Interface edits in a minibinder against a YtkA-like domain-containing protein

The target sequence, from a YtkA-like domain-containing protein of Micromonosporaceae, was: MHRVRPYYWGAIYLMDTACQETFDIGFDGDGPVHATASHAAIMVTHAGTVDEDEADVTLLVRVAPARVAGMPHEVAFDVPSGLLHVGDADGSDDIPLDPPGRWLLQIAVDNPREARHVEIVASPLRPAAPTM

The starting minibinder, 91 residues long, was: SNYDIKVQTLDPKKPLPEDLVRQVKEKVKEMLESGDLDNVVVKRVKDDEGTPLIIKVKVMKDLPNQALIFGQIFDKDGKLLYRLAITVIIN

The two are predicted to dock like this:
Amino acid sequence: MHRVRPYYWGAIYLMDTACQETFDIGFDGDGPVHATASHAAIMVTHAGTVDEDEADVTLLVRVAPARVAGMPHEVAFDVPSGLLHVGDADGSDDIPLDPPGRWLLQIAVDNPREARHVEIVASPLRPAAPTM
Amino acid sequence: SNYDIKVQTLDPKKPLPEDLVRQVKEKVKEMLESGDLDNVVVKRVKDDEGTPLIIKVKVMKDLPNQALIFGQIFDKDGKLLYRLAITVIIN
Repeated sequence: MHRVRPYYWGAIYLMDTACQETFDIGFDGDGPVHATASHAAIMVTHAGTVDEDEADVTLLVRVAPARVAGMPHEVAFDVPSGLLHVGDADGSDDIPLDPPGRWLLQIAVDNPREARHVEIVASPLRPAAPTM
Repeated sequence: SNYDIKVQTLDPKKPLPEDLVRQVKEKVKEMLESGDLDNVVVKRVKDDEGTPLIIKVKVMKDLPNQALIFGQIFDKDGKLLYRLAITVIIN
């Protein structure tokens, strides 16, 4: 998935599309990523504080069979519906993560305070069980 | 209906004053009761010295019994003072 757009609220939010867990993200750290097992926020350039031509954020999301090297932020994440909601108040995408269950989200940003490029690599934490 | 509203700043080194927290909760309640959940809602609040400020709020995600809301507080000159994540439990 590849998306280029502004984020007027300064964050990209992630959750399972059908998540009914209490919204419980704490924002008391300095990192670009704030997460629980059910909710995550990635801090990006706040479109309301920059010129229009500087407001775009590039978001890349890809699925990998296993953890990849060189990604600085890692989150164990619950995706029980198999759909990952990625977006903000102005719009979102649903990303299929098959099989449903626990996933590793590896996240890299270009600037931890004012990210304009965000990469997410999702890999399953358990391999798919063979049909028995 | 009762709302349990939690207000967090996205800037942990700049805590939201308690009186602003109370006012934010009130304005969020007004938005929820109005039923206009698809738009940016703009309201007025005041700092501790009575100086007028502007709050903008938008529902990011709603569920049958809860909502996640983004908020921004600006001074009269349009300077962004606070970025907010607001969670609501609907009882």

The site consisted mainly of target loops and strands. It offered the aromatic side chains of W9, Y13, F23 and F27, along with M15, M43, H46 and accessible backbone from Q20 to I25. The binder met it with strands 1, 3, 4 and 5 and nearby loops. All structures were computed, and each change in binding reflects how a structure prediction model rated the interface, not a measurement. Each variant was compared with its parent, the best design up to that point. Edits always refer to binder residues.

1. R83P, in strand 5, increased predicted affinity and was carried forward. The arginine had rested against target H46, whereas the proline only grazed it. Removing a long, positive side chain from beside the histidine may have helped, but the contacts alone did not explain the gain, and proline is usually a poor fit for a strand.

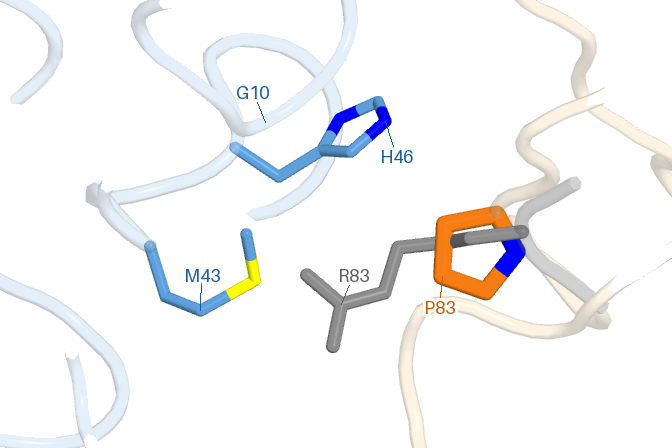
R83P beside target G10, M43 and H46, with the old side chain in gray, the new one in orange and target residues in blue. Dashes in these pictures mark polar contacts in a single prediction; a bond that most other predictions lack is treated as absent in the text.

2. Q72D, in strand 4, greatly improved the modelled interface and became part of the parent. The glutamine had touched target W9 and hydrogen-bonded to target H46 and the Y8 backbone. The aspartate gave up the backbone bond, kept the other contacts and also lay against H46. Elsewhere, binder K56 reached target W9 and binder M60 reached target M15. A short carboxylate probably suited the histidine better than the longer, neutral amide.

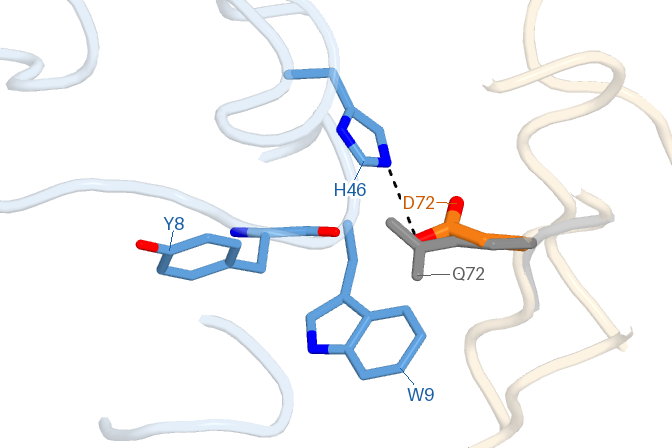
Q72D with target Y8, W9 and H46.

3. F70Y, in strand 4, was predicted to be very damaging and was discarded. The tyrosine kept the phenylalanine's contacts with target W9, Y13 and D88 and added A89. However, binder K56 left target W9, and the hydrogen bond from binder K61 moved from the backbone of target T17 to that of C19. The added hydroxyl found no hydrogen-bond partner on the target, so burying it may have been costly.

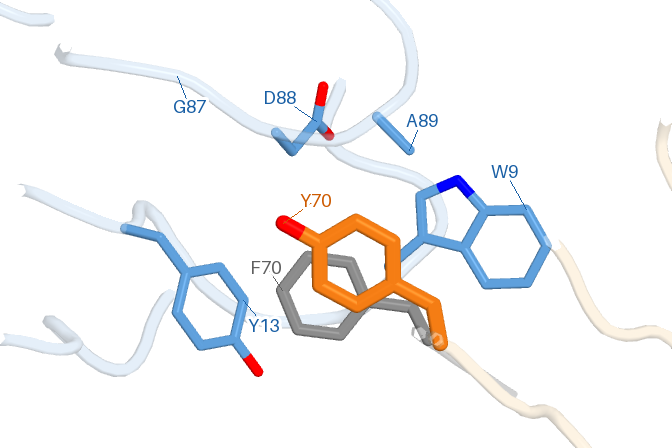
F70Y among target W9, Y13, D88 and A89.

4. P12R, in the loop after strand 1, left predicted affinity about level, so the parent stood. The proline had touched target R113. The arginine formed a salt bridge with target D30 but also placed its positive charge near R113, and the binder's K56 and M60 lost contact with target W9 and M15, respectively. These gains and losses may have cancelled.

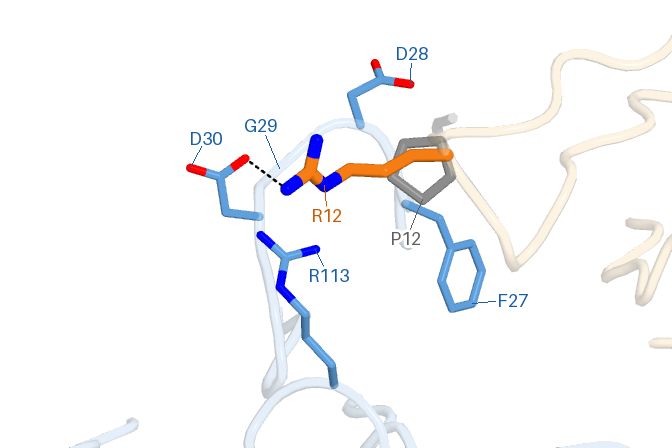
P12R near target D28, D30 and R113.

5. With L10V, in the same loop, the modelled interface deteriorated, and leucine was retained. Both side chains contacted target F27 and M43, but binder Q66 lost its hydrogen bond to the target F23 backbone. The shorter valine probably filled this hydrophobic patch less completely.

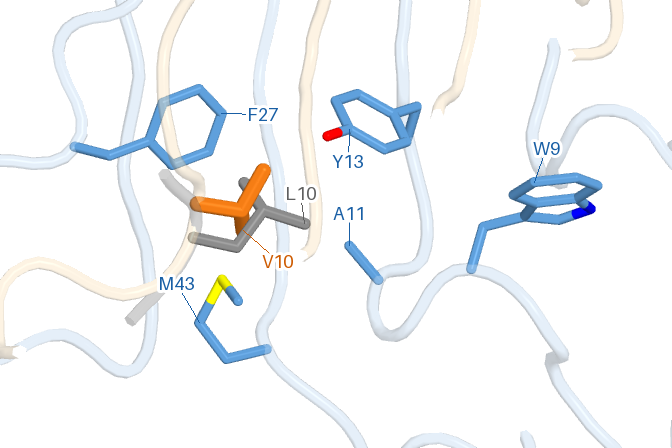
L10V with target Y13, F27 and M43.

6. D72E sharply decreased predicted affinity and was not kept. The glutamate still touched target W9 and hydrogen-bonded to H46, but it no longer lay against the histidine, and binder K56 lost W9. Since the charge was unchanged, and the similarly long glutamine had also done much worse than aspartate, side-chain length appeared critical at this strand 4 position.

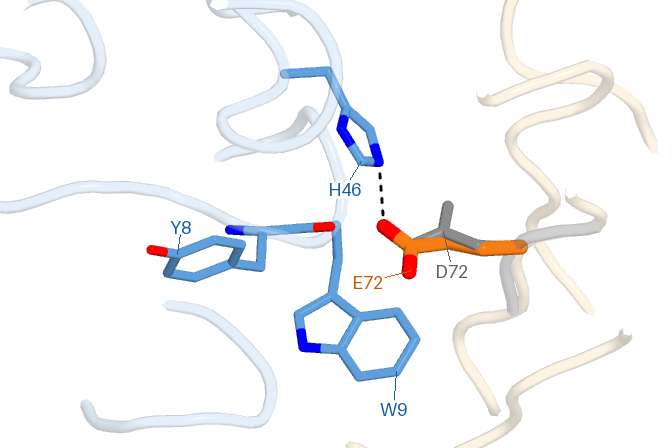
D72E beside target Y8, W9 and H46.

7. M60W, in strand 3, was predicted to be tolerated, without an advantage that would change the parent. The tryptophan preserved the methionine's contacts with target Y13, M15, D88 and A89, reached H85, and hydrogen-bonded to S92 and the D88 backbone. The cost of accommodating so large a ring may have offset these additions.

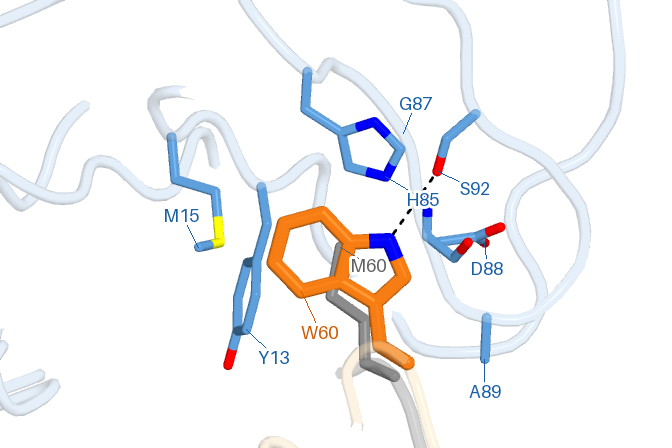
M60W among target Y13, M15, H85, D88 and S92.

8. P12L was predicted to be harmful and was dropped. In place of the proline's contact with target R113, the leucine lay along target F27, D28 and G29. A greasy side chain may have been a poor match for this acidic stretch, leaving nothing to compensate for the rigidity that proline gives a loop.

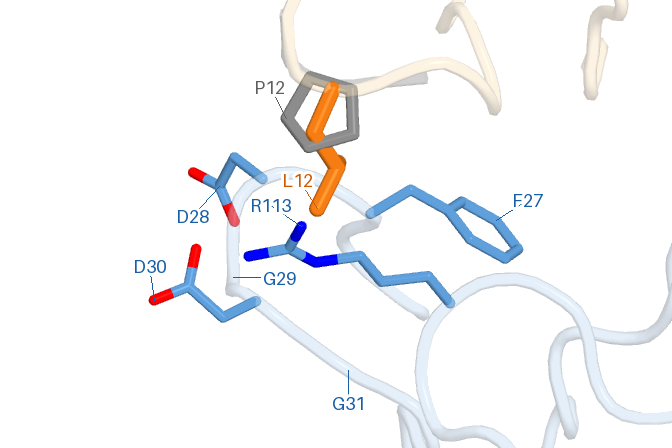
P12L with target F27, D28, G29 and R113.

9. D72F was predicted to be severely damaging, and aspartate stayed. The variant could not be placed reliably on the target, so its contacts were uncertain. Phenylalanine cannot reproduce the aspartate's hydrogen bond to target H46, and it may also have been too bulky for the space beside target W9.

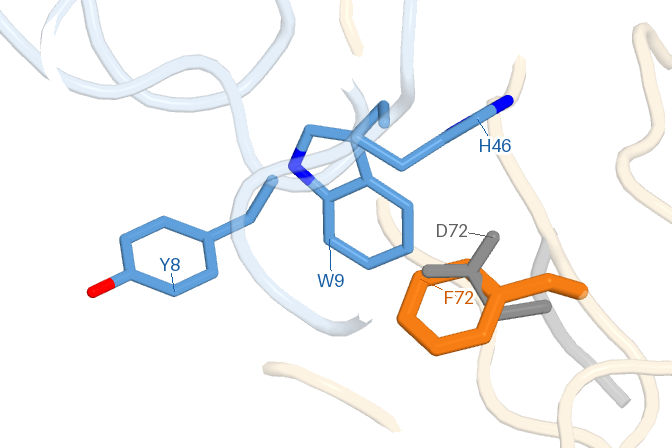
D72F with target Y8, W9 and H46.

10. L63V, in strand 3, lowered predicted affinity and was set aside. The leucine had only brushed target C19 and Q20, and the valine brushed C19 alone. Binder K56 and M60 also lost their respective contacts with target W9 and M15. Those same losses had been tolerated in P12R, so the contacts offered no clear explanation.

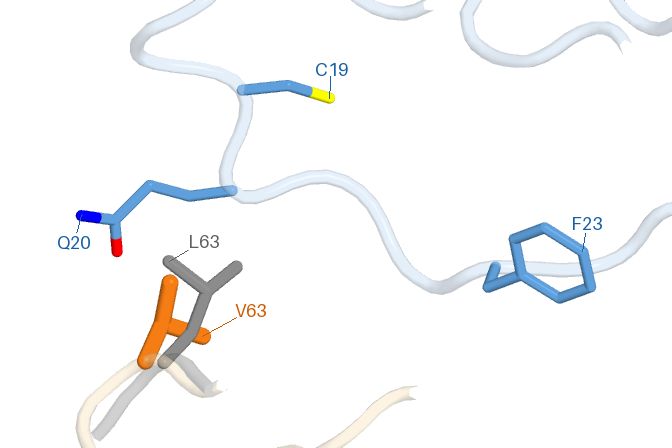
L63V near target C19, Q20 and F23.

11. M60F was predicted to be advantageous and gave the new parent. The phenylalanine kept the methionine's contacts with target Y13, M15, D88 and A89 and added H85 and G87. Neighbouring binder K61 shifted from target M15 to lie against T17 and H85. Binder P12 met target D28, while binder Q66 lost its bond to the target Q20 backbone. A flat, nonpolar ring plausibly covered these target strands better than methionine and fitted more easily than tryptophan.

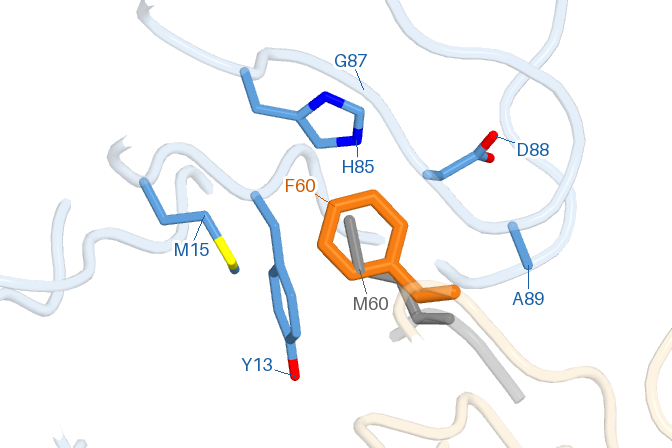
M60F among target Y13, M15, H85, G87, D88 and A89.

12. P12H made no appreciable difference to predicted affinity and was not adopted. Like the proline, the histidine touched target D28, and it added hydrogen bonds to target D30 and the G29 backbone. Such bonds in a loop may gain little over bonds to water.

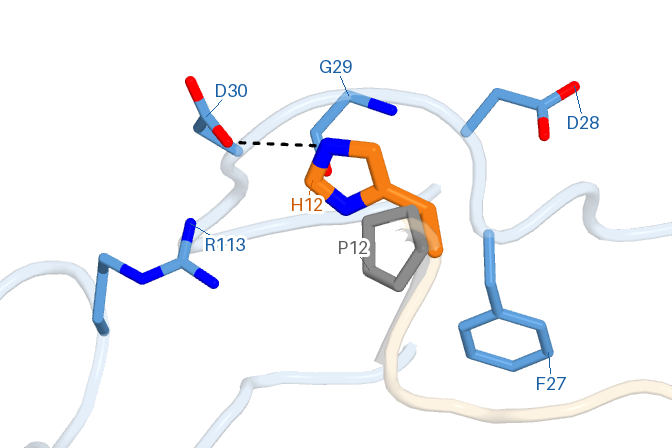
P12H alongside target D28, G29 and D30.

13. After V57L, in strand 3, the modelled interface deteriorated, so valine remained. Either residue made only glancing contact with target W9. Binder Q8 gained a bond to the target F27 backbone, but binder P12 left target D28, binder K56 left target W9, and binder K61 leaned on target M15 instead of T17. The larger side chain may have acted indirectly, by disturbing the binder's own packing.

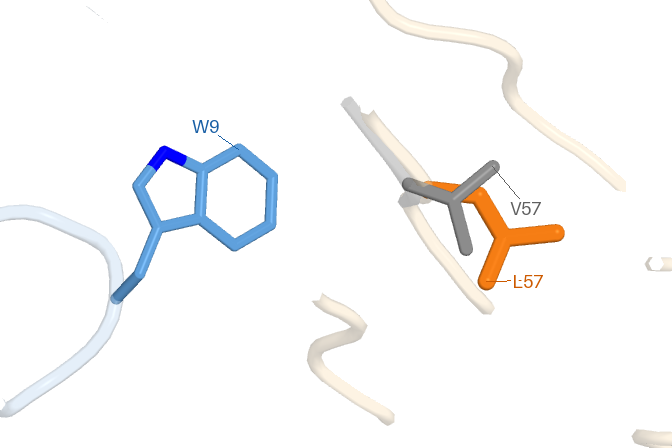
V57L with target W9.

14. Q66H, in strand 4, decreased predicted affinity and was rejected. The glutamine had hydrogen-bonded to the backbone of target E21 and F23 while touching T22. The histidine kept the E21 bond and the T22 contact but lost the F23 bond, and the contacts of binder K56 and K61 also changed. A flexible amide seemed better able than a ring to span this stretch of backbone.

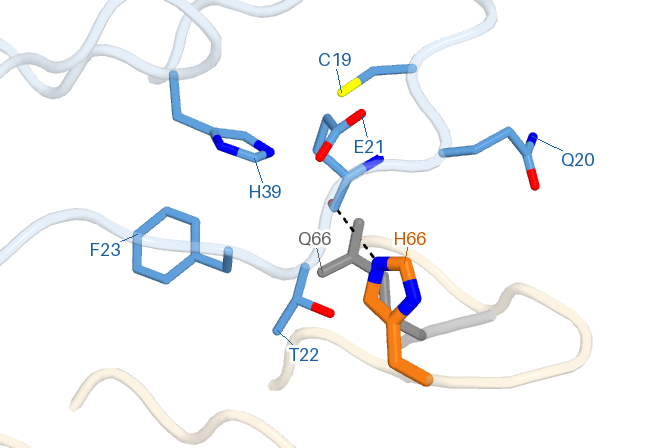
Q66H beside target E21, T22 and F23.

15. L80F, in the loop before strand 5, was predicted to be very harmful, leaving the parent unchanged. Both residues contacted target H46 and T49. Farther away, binder K56 lost target W9, binder K61 traded packing against target T17 and H85 for M15, and binder L63 and Q66 engaged target Q20. The larger, rigid ring may have pushed the binder into a less favorable position.

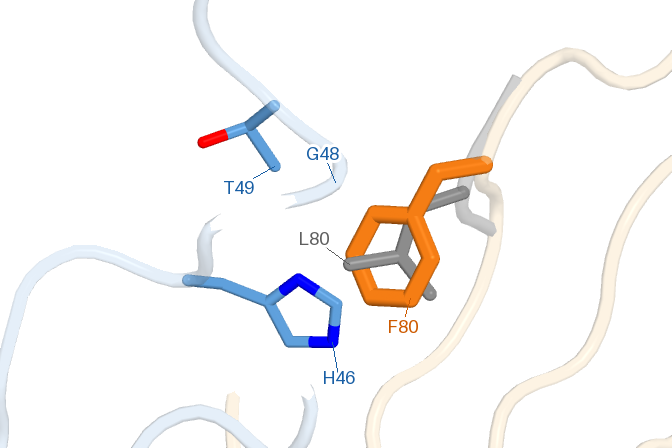
L80F with target H46, G48 and T49.

16. D11E, in the loop after strand 1, was predicted to be harmless but no better, and was not kept. The aspartate had been just within reach of target R113, and the glutamate made no consistent contact with the target. The position appeared to contribute little to the interface.

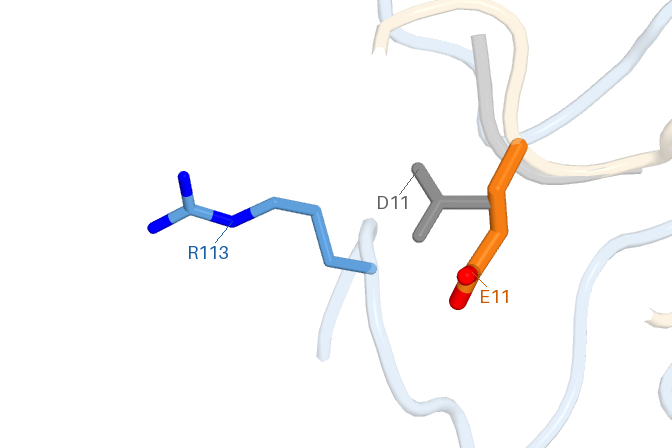
D11E with target R113.

17. K61S, in strand 3, caused a large decrease in predicted affinity, and lysine was retained. The lysine had lain against target T17 and H85 and hydrogen-bonded to the T17 backbone, whereas the serine touched only target F23. Contacts were rearranged across the interface, including loss of the bond from binder N65 to the target Q20 backbone. Serine was probably too short to anchor this target loop.

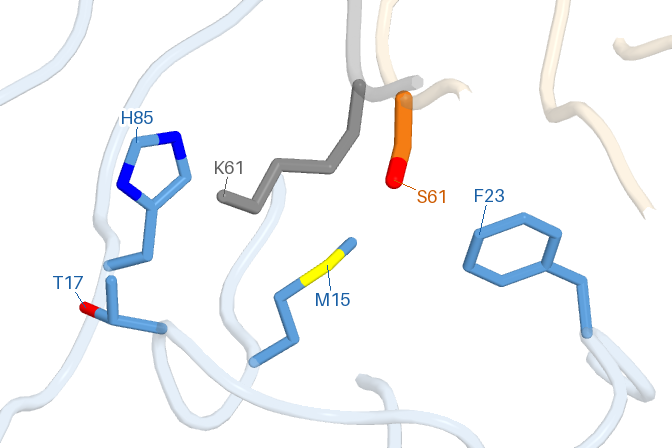
K61S among target M15, T17, F23 and H85.

18. K13D, in the loop after strand 1, left the modelled interface about as good as the parent's and was not carried forward. The lysine had sat close to the like charge of target R113, and the aspartate formed a salt bridge with it. Water may have screened these charges enough that neither repulsion nor attraction mattered much.

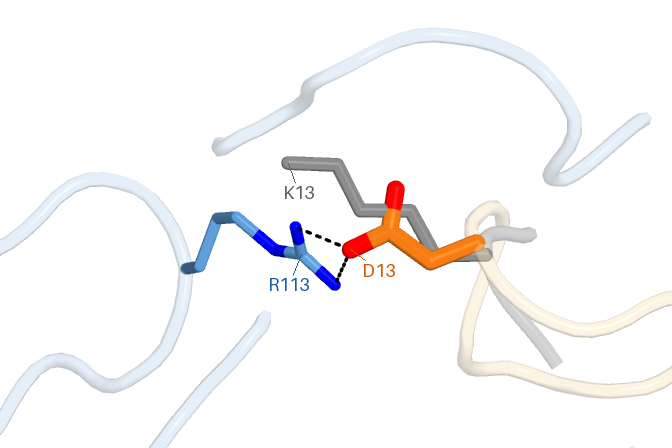
K13D near target R113.

19. K13E was predicted to be tolerated without benefit, so lysine stayed. The glutamate removed the positive charge near target R113 but made only marginal contact with it. Together with K13D, this suggested that charge at this position was of little consequence.

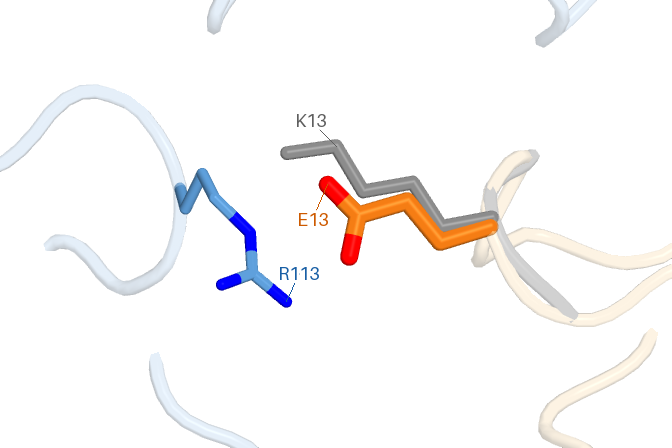
K13E near target R113.

The best design overall was variant 11, which combined R83P, Q72D and M60F and had much higher predicted affinity than the start, with a confidently modelled interface. Its sequence was: SNYDIKVQTLDPKKPLPEDLVRQVKEKVKEMLESGDLDNVVVKRVKDDEGTPLIIKVKVFKDLPNQALIFGDIFDKDGKLLYPLAITVIIN

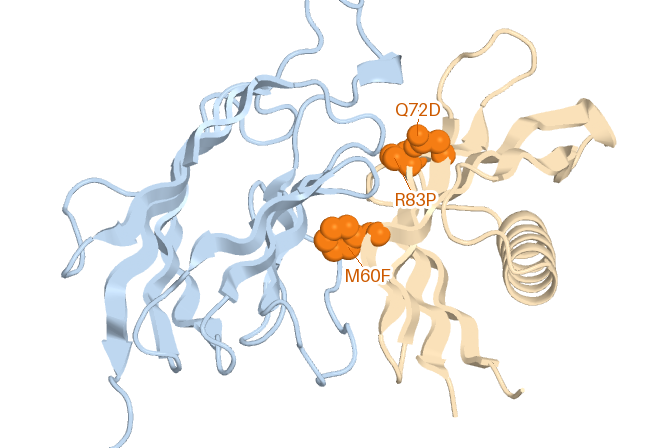
The final complex, with the target in pale blue, the binder in pale orange and the side chains changed by R83P, Q72D and M60F as orange spheres.

The predictions favored closely sized nonpolar side chains on the binder: phenylalanine at 60 over target Y13, M15 and H85, phenylalanine at 70 against target W9 and Y13, leucine at 10 against target F27 and M43, and leucine at 80 beside target H46 and T49. The favored polar anchors were a short aspartate at 72 for target H46, a long lysine at 61 for the target T17 backbone, and glutamine at 66 for the backbone of target E21 and F23. Proline at 83, valine at 57 and leucine at 63 were also preferred to the alternatives tried, despite little direct contact.

The predictions argued against extra length or bulk at binder positions 57, 72 and 80, a hydroxyl on the ring at 70, shorter side chains at 10, 61 and 63, histidine at 66 and leucine at 12. Polar edits at positions 11 to 13 brought no predicted gain, even when they added salt bridges or hydrogen bonds. In the models, this target rewarded a close fit around its W9, Y13 and H46 more than additional contacts from that binder loop.